Mutating a nanobody against a Shapirobacteria nucleotidyltransferase

The target is a nucleotidyltransferase from Candidatus Shapirobacteria, or possibly one domain of it: MYNGDRKVSKKDLIIAKEYLLWLKKNGVRFNKGYIFGSRAKGTARKDSDLDICIVSDDFGKDLHDQRVELMNLSMKISDIIEPHPMTTVDFNDKYNTLAYEVKKWGVVV

The starting binder is a 123-residue nanobody: QVQLVETGGGLVQAGGSLRLSCVASGGTSGILAMGWFRQAPGKERDFVAGIFWLTGGTYYQDSVKGRFTISRDNAKNTVYLQMNSLKPEDTAVYYCKADVGEGFTVQSAYDVWGRGTLVTVSS

Here is the predicted structure of the unmutated complex.
């Protein structure tokens, strides 16, 4: 259970929860979602993206198509959302740079 | 703890309009989305329309697009369903639903349902 510093604004947390709820309603199965990047580190500016990593066993060999689907779904919620799909295998790969950043700084949603 | 109360149902002729209201009370701070479902006699409860509480995005069952409009008044904790160009097949008990996510993650979100309001569309 992640309980890191409270760097994510309450508004950003709710936006991310609404997005992940929308993913569920559209049949996207995932294990966990994380806010990461500048909004998780506390260095975000007003115009920063809301970076959200979505970890799923169901994401497969064509992450490009999955990223496109996730971007299309984000339009229902907010245009600041930048989704990052990741397989569970890649999330657990110690040499994966994105996974390292999400594990170090990410806020689970 | 969240409680939902629907009003506005009734009898209306085909082609007519009705406006449903759903007021949320109790611990409403965790509401992520609200929406409407309907159940016709002998049928399963089907989705009609929904709205995200903070960001305001709306989504509809295809058969009601262009005829029904969902809206919200956050100050009154109320969601509305404006139903126009009603057809006999719209006859159903309409239920308000809230998706509540006060928990640690979105995976712990749960549903709250109202008691329903009957809409009858006569030919």
């Amino acid at each position: 259970m992640y309980n890191g510093d409270r760097k994510v604004s309450k508004k950003d947390l709710i936006i991310a929860k609404e997005y992940l709820l929308w993913l569920k309603k559209n049949g996207v199965r995932f294990n966990k979602g994380y806010i990461f990047g500048s909004r998780a580190k506390g260095t975000a500016r007003k115009d920063s993206d809301l970076d959200i990593c979505i970890v799923s066993d169901d994401f497969g060999k064509d992450l490009h198509d999955q990223r496109v689907e996730l971007m299309n779904l984000s339009m229902k919620i907010s245009d600041i959302i930048e989704p990052h799909p990741m397989t569970t295998v890649d999330f657990n790969d110690k040499y994966n740079t994105l996974a390292y950043e999400v594990k170090k700084w990410g806020v689970v949603v | 703890q969240v409680q939902l109360v629907e009003t506005g149902g009734g009898l209306v002729q085909a082609g007519g309009s009705l406006r449903l209201s759903c007021v949320a009370s109790g611990g409403t701070s965790g509401i992520l989305a609200m929406g409407w479902f309907r159940q016709a006699p002998g049928k399963e409860r089907d989705f009609v329309a929904g709205i995200f509480w903070l960001t305001g995005g709306t989504y509809y069952q295809d058969s009601v697009k262009g005829r029904f409009t969902i809206s919200r008044d956050n100050a009154k904790n109320t969601v509305y369903l404006q139903m126009n160009s009603l057809k006999p097949e719209d006859t159903a008990v309409y239920y308000c639903k809230a998706d509540v996510g006060e928990g640690f993650t979105v995976q712990s979100a749960y549903d709250v349902w109202g008691r329903g309001t009957l809409v009858t569309v006569s030919s």

Numbering runs sequentially along each chain, with no antibody scheme. All structures and binding outcomes here are computed predictions, not measurements.

The site centres on a target helix where hydrophobic Ile14, Leu20, Leu21 and Trp22 lie among charged Lys17, Glu18 and Lys25. The nanobody's CDR1 rests on this helix, CDR2 spans from it to target Lys76 and Ile77, and CDR3 reaches target Phe30 and Val109. Each mutant is built on, and compared with, the best design so far, which I call the working design.

According to the prediction, Ser29 to Asp makes the binder better at holding the target. Neither side chain makes a lasting target contact from this CDR1 position, so the contacts don't explain the gain. Asp29 joins the working design.

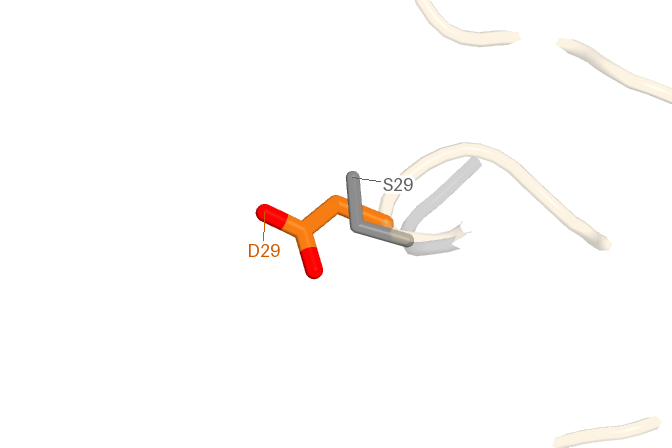
Ser29 to Asp, with the old side chain gray and the new one orange; target residues, blue in close-ups, are too distant to be drawn here. Only one of the repeated predictions is pictured each time, with dashes for its possible hydrogen bonds; only those that persist from model to model count as bonds in the text.

The Thr55 to Leu mutant, in CDR2, is predicted to engage the target far less strongly than the working design. Threonine hydrogen-bonds to target Glu18 through both backbone and side chain, and leans on Ile77. Leucine lies against target Ile15 and Glu18 but makes neither bond, probably a poor trade beside a carboxylate.

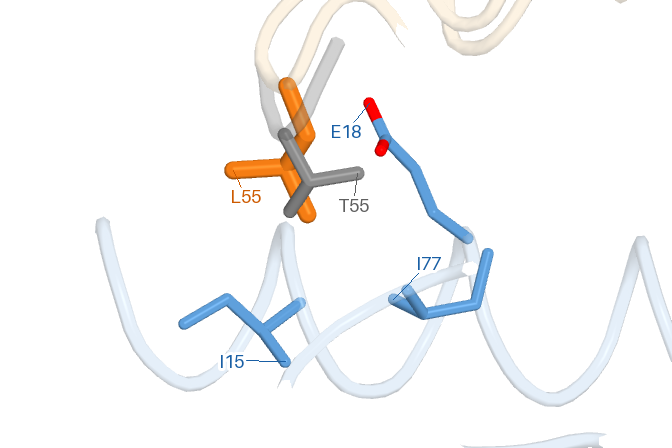
Thr55 to Leu, with target Ile15, Glu18 and Ile77.

Predicted affinity for Leu32 to Phe, in CDR1, is severely compromised. Leucine fits against target Lys17, Glu18 and Leu21, whereas the mutant cannot be placed reliably. The ring may simply be too large.

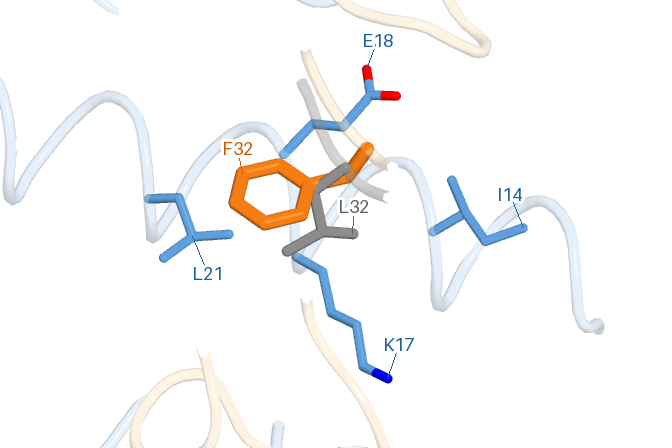
Leu32 to Phe, with target Ile14, Lys17, Glu18 and Leu21.

As modelled, Thr105 to Tyr in CDR3 makes the binder much worse at holding the target. Threonine touches target Val108 and Val109; tyrosine gives up Val109 and hydrogen-bonds to target Lys32. Binder Leu32, Phe52 and Thr55 each lose a contact too, suggesting that the ring shifts how the nanobody sits.

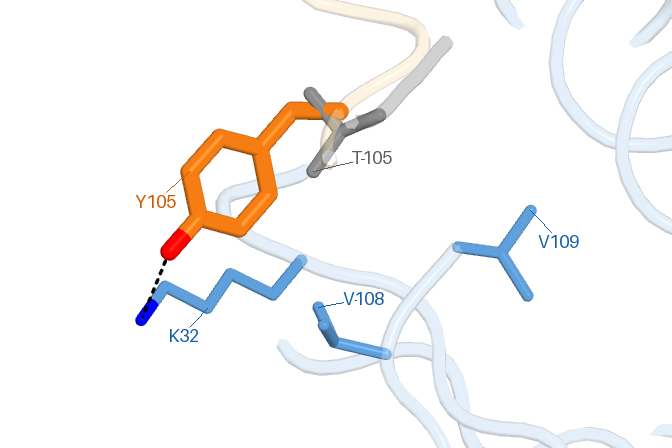
Thr105 to Tyr, with target Lys32, Val108 and Val109.

The Phe52 to Trp mutant is expected to bind far more weakly than the working design. This CDR2 phenylalanine nestles among target Glu18, Leu21, Trp22, Lys76 and Ile77. No dependable arrangement emerges with tryptophan, so I suspect there is little spare room.

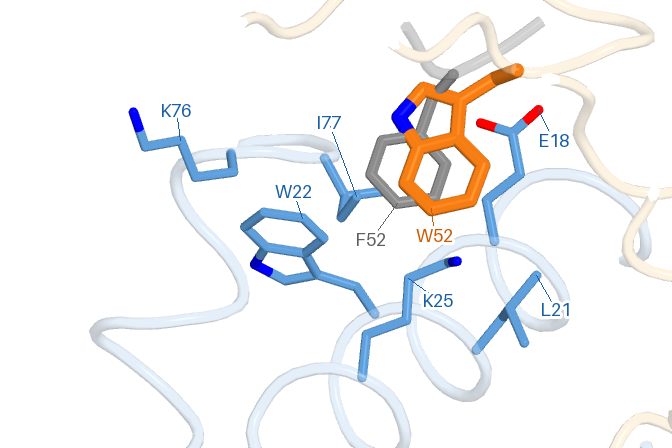
Phe52 to Trp, with target Glu18, Leu21, Trp22, Lys25, Lys76 and Ile77.

Computed affinity for Leu32 to Val falls sharply. Valine still touches target Lys17, Glu18 and Leu21, so the contacts leave the drop unexplained. With both a larger and a smaller residue faring badly, leucine's particular shape seems to matter.

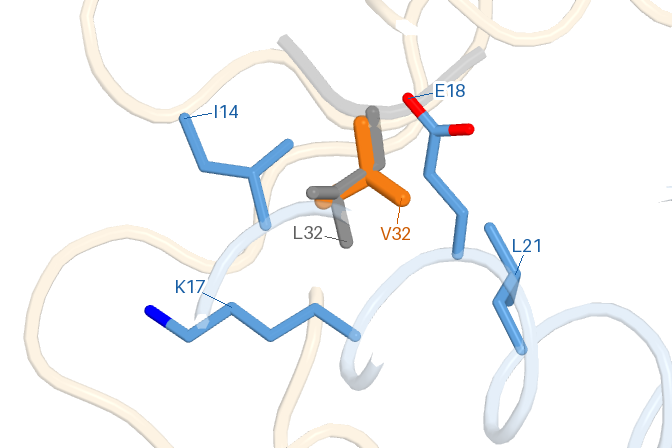
Leu32 to Val, with target Ile14, Lys17, Glu18 and Leu21.

By the prediction, Lys97 to Ala in CDR3 greatly weakens the binder's hold. The lysine sits near target Lys25, so removing it might seem to relieve repulsion, yet the mutant's position on the target becomes uncertain. Perhaps the long side chain supports the loop, though the contacts cannot tell us.

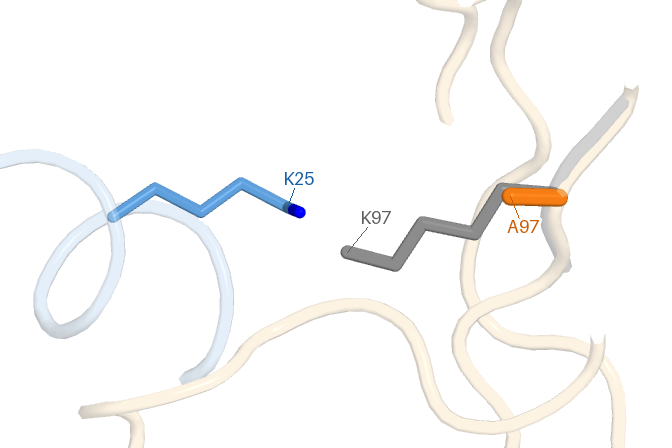
Lys97 to Ala, laid onto the earlier design's pose, with target Lys25.

The Gly57 to Val mutant, in CDR2, is modelled as engaging less strongly than the working design. Glycine only grazes target Lys76, and valine presses against it. But binder Phe52 loses that same lysine and binder Thr55 loses target Ile77, so the added bulk may displace better packing.

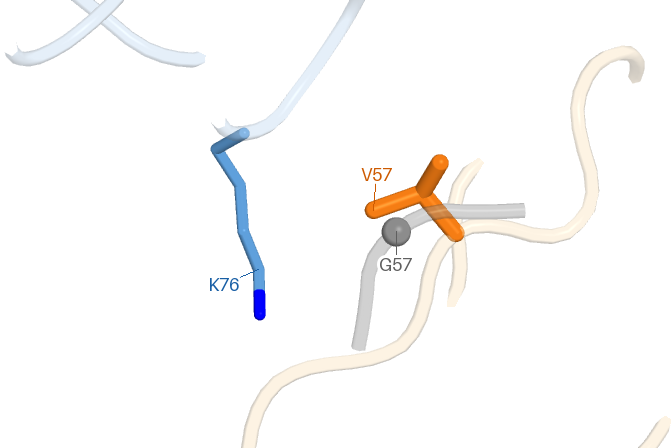
Gly57 to Val, with target Lys76.

Predicted affinity for Thr55 to Arg is reduced. Arginine keeps the backbone bond to target Glu18 and replaces the hydroxyl's bond with a salt bridge, but leaves target Ile77 for Ile14 and Ile15. Binder Leu32 also comes away from target Lys17 and Glu18. The charge pair apparently cannot pay for the rearrangement.

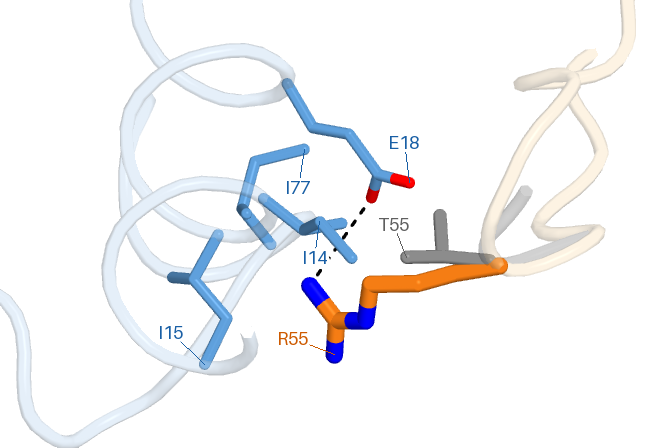
Thr55 to Arg, with the old binder laid onto the new pose beside target Ile14, Ile15, Glu18 and Ile77.

According to the prediction, Tyr59 to Ser in CDR2 leaves the binder far worse at holding the target. Tyrosine covers target Trp22 and Lys25, while serine reaches only Trp22. A broad ring probably suits both the indole and the lysine's aliphatic stem.

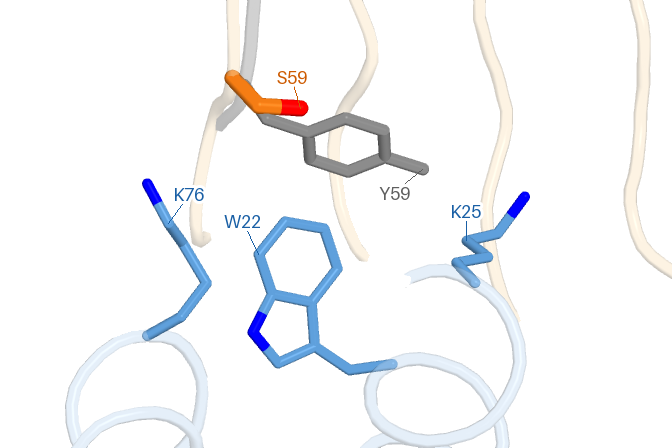
Tyr59 to Ser, with target Trp22, Lys25 and Lys76.

The mutant combining Ala33 to Ser in CDR1 with Thr55 to Val is predicted to bind less strongly than the working design. Position 33 remains in only glancing contact. Valine keeps the backbone bond to target Glu18 and the contact with Ile77, but has no hydroxyl for the second bond. That is a plausible cause, though the two mutations aren't separated.

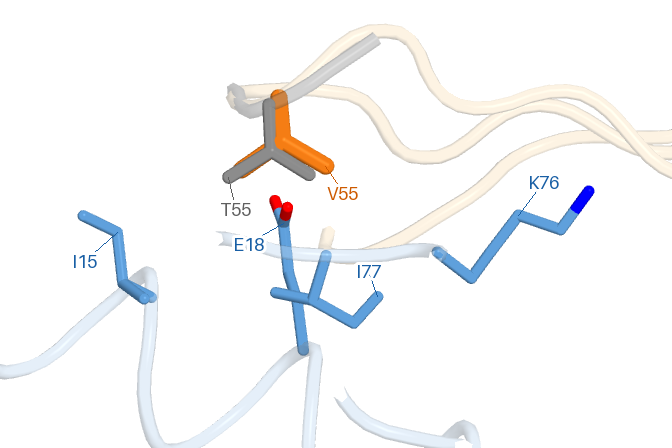
Thr55 to Val, with target Ile15, Glu18, Lys76 and Ile77.

Computed affinity for Trp53 to Asn in CDR2, together with Lys97 to Tyr, is essentially unaltered, and neither is kept. Both residues at 53 just brush target Glu18, and tyrosine removes the like charge near target Lys25 while scarcely meeting it. Set beside the alanine result, this hints that size matters more than charge at 97, although the paired mutations could offset each other.

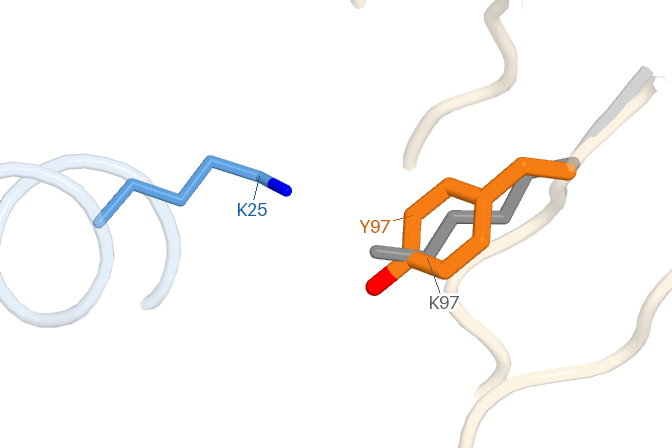
Lys97 to Tyr, with target Lys25.

As modelled, Thr105 to Asp improves the binder's hold. It exchanges packing against target Val108 and Val109 for a salt bridge to target Lys32. A short acid seems to suit that lysine where bulky tyrosine does not, and Asp105 enters the working design.

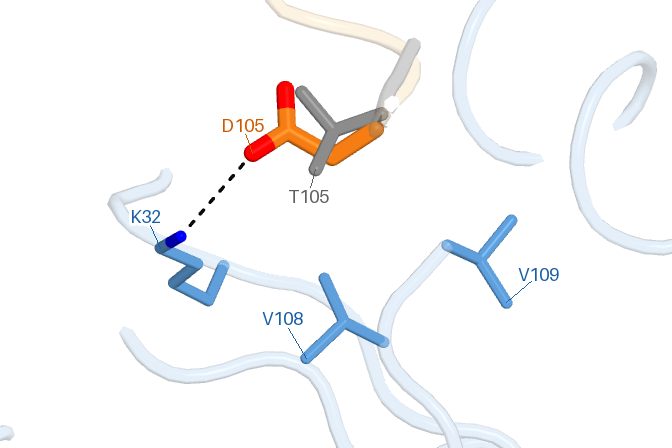
Thr105 to Asp, with target Lys32, Val108 and Val109.

The Tyr59 to Trp mutant is expected to engage about as strongly as the working design. Tryptophan covers target Trp22 and Lys25 just as tyrosine does, consistent with either large aromatic serving here. Tyr59 stays.

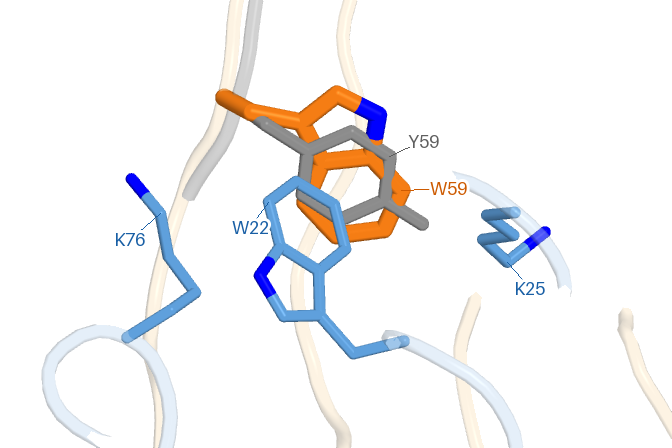
Tyr59 to Trp, with target Trp22, Lys25 and Lys76.

Predicted affinity for Tyr59 to Trp combined with Asp105 to Lys is badly compromised. The tryptophan keeps its contacts and is neutral alone, which points to position 105. Lysine there loses the salt bridge and finds no stable partner, presumably repelled by target Lys32. Neighbouring binder Val106 also slips off target Phe30.

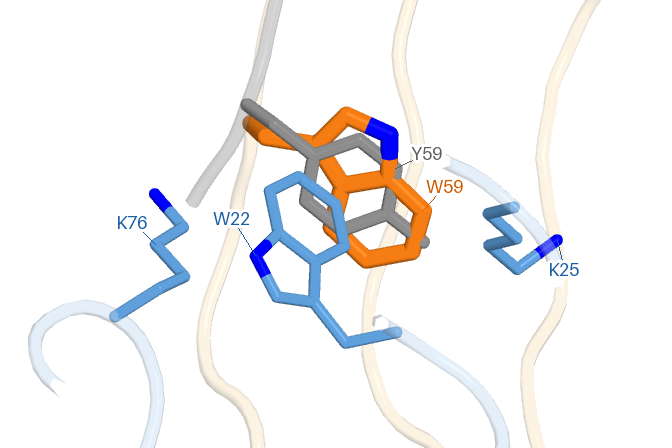
Tyr59 to Trp in the double mutant, with target Trp22, Lys25 and Lys76.

By the prediction, Phe52 to Asn makes the binder much poorer at holding the target. A small polar group replaces the ring that sits against target Leu21, Trp22 and Ile77, and no trustworthy complex results. The lost hydrophobic surface is the likely reason.

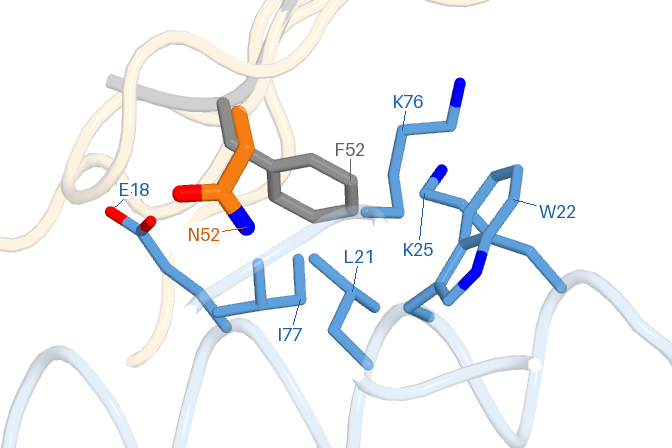
Phe52 to Asn, laid onto the earlier design's pose, with target Glu18, Leu21, Trp22, Lys25, Lys76 and Ile77.

The mutant carrying Gly101 to Asn and Val106 to Ile, both in CDR3, is predicted to engage more strongly than the working design. Where glycine hardly reaches target Lys17, asparagine lies against it and accepts a hydrogen bond. Isoleucine retains target Lys17, Leu20, Phe30 and Val109, gives up Leu21, and adds a hydrogen bond between its backbone and that of Val109. Either mutation could account for the gain, and both are carried forward.

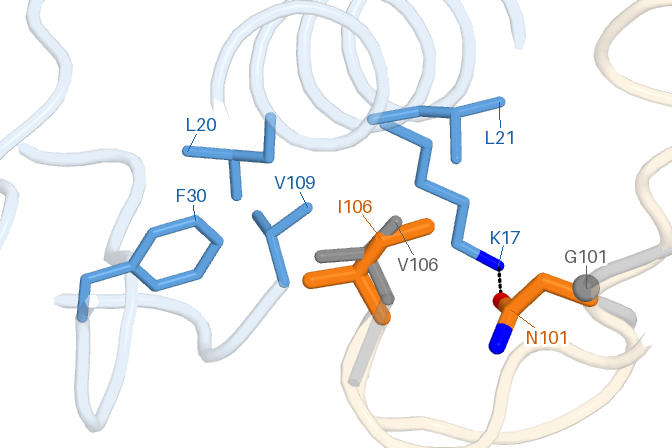
Gly101 to Asn and Val106 to Ile, with target Lys17, Leu20, Leu21, Phe30 and Val109.

Computed affinity for Phe52 to Gly with Thr58 to Trp, both in CDR2, drops steeply. Glycine gives up the ring's packing and merely skims target Glu18, while position 58 keeps its backbone bond to target Lys76. The vacated space at 52 looks the likelier cause, but the tryptophan may contribute.

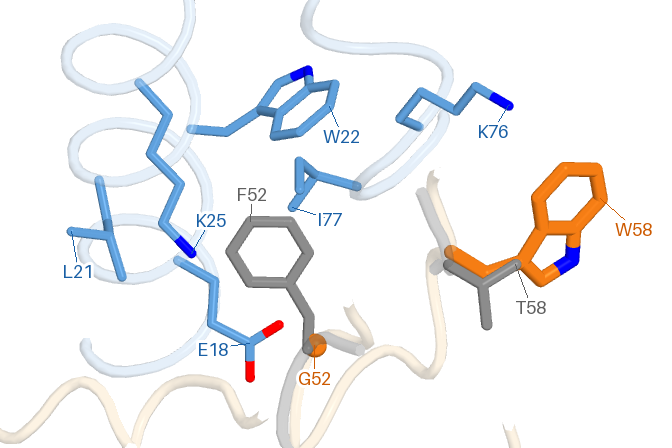
Phe52 to Gly and Thr58 to Trp, with target Glu18, Leu21, Trp22, Lys25, Lys76 and Ile77.

According to the prediction, Gly103 to Asn in CDR3 makes the binder no better or worse at holding the target. Both residues bond to target Lys17 through the backbone, which may be why the side chain adds little. Gly103 stays.

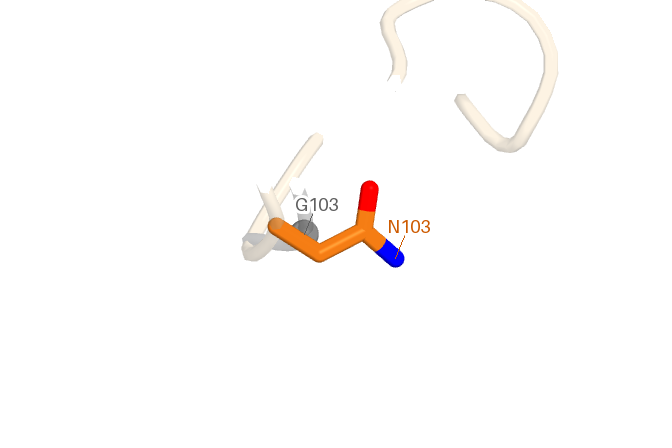
Gly103 to Asn, with no target residue near enough to be drawn.

The best design overall carries Ser29 to Asp, Gly101 to Asn, Thr105 to Asp and Val106 to Ile. Its interface is modelled with confidence, and it is predicted to bind far better than the starting nanobody: QVQLVETGGGLVQAGGSLRLSCVASGGTDGILAMGWFRQAPGKERDFVAGIFWLTGGTYYQDSVKGRFTISRDNAKNTVYLQMNSLKPEDTAVYYCKADVNEGFDIQSAYDVWGRGTLVTVSS

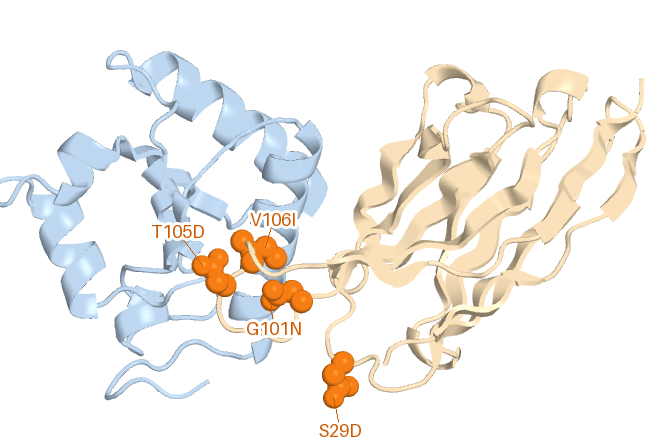
The whole final complex, with the target pale blue, the binder pale orange and the side chains that differ from the start as orange spheres.

For this target, the predictions favor a closely fitted hydrophobic centre: binder Leu32 along the helix, Phe52 among target Leu21, Trp22 and Ile77, and tyrosine or tryptophan at 59 across target Trp22 and Lys25. Beside these they favor Thr55, whose hydroxyl joins the CDR2 backbone in bonding to target Glu18.

In CDR3 they favor partners for the target's lysines, most clearly a short acid at 105 for target Lys32. Binder Asn101, bonded to target Lys17, is favored as a pair with Ile106 against target Leu20, Phe30 and Val109. The salt bridge from binder Asp99 to target Lys25 and the bond from binder Gln107 to target Phe30 persist but are untested, and Asp29 helps without a steady contact.

The predictions argue against resizing binder residues 32 or 52, replacing Thr55, shrinking 59 or 97, adding bulk at 57, and putting a large ring or a positive charge at 105. A new contact seems to be worth little here if it unseats the packing at the centre.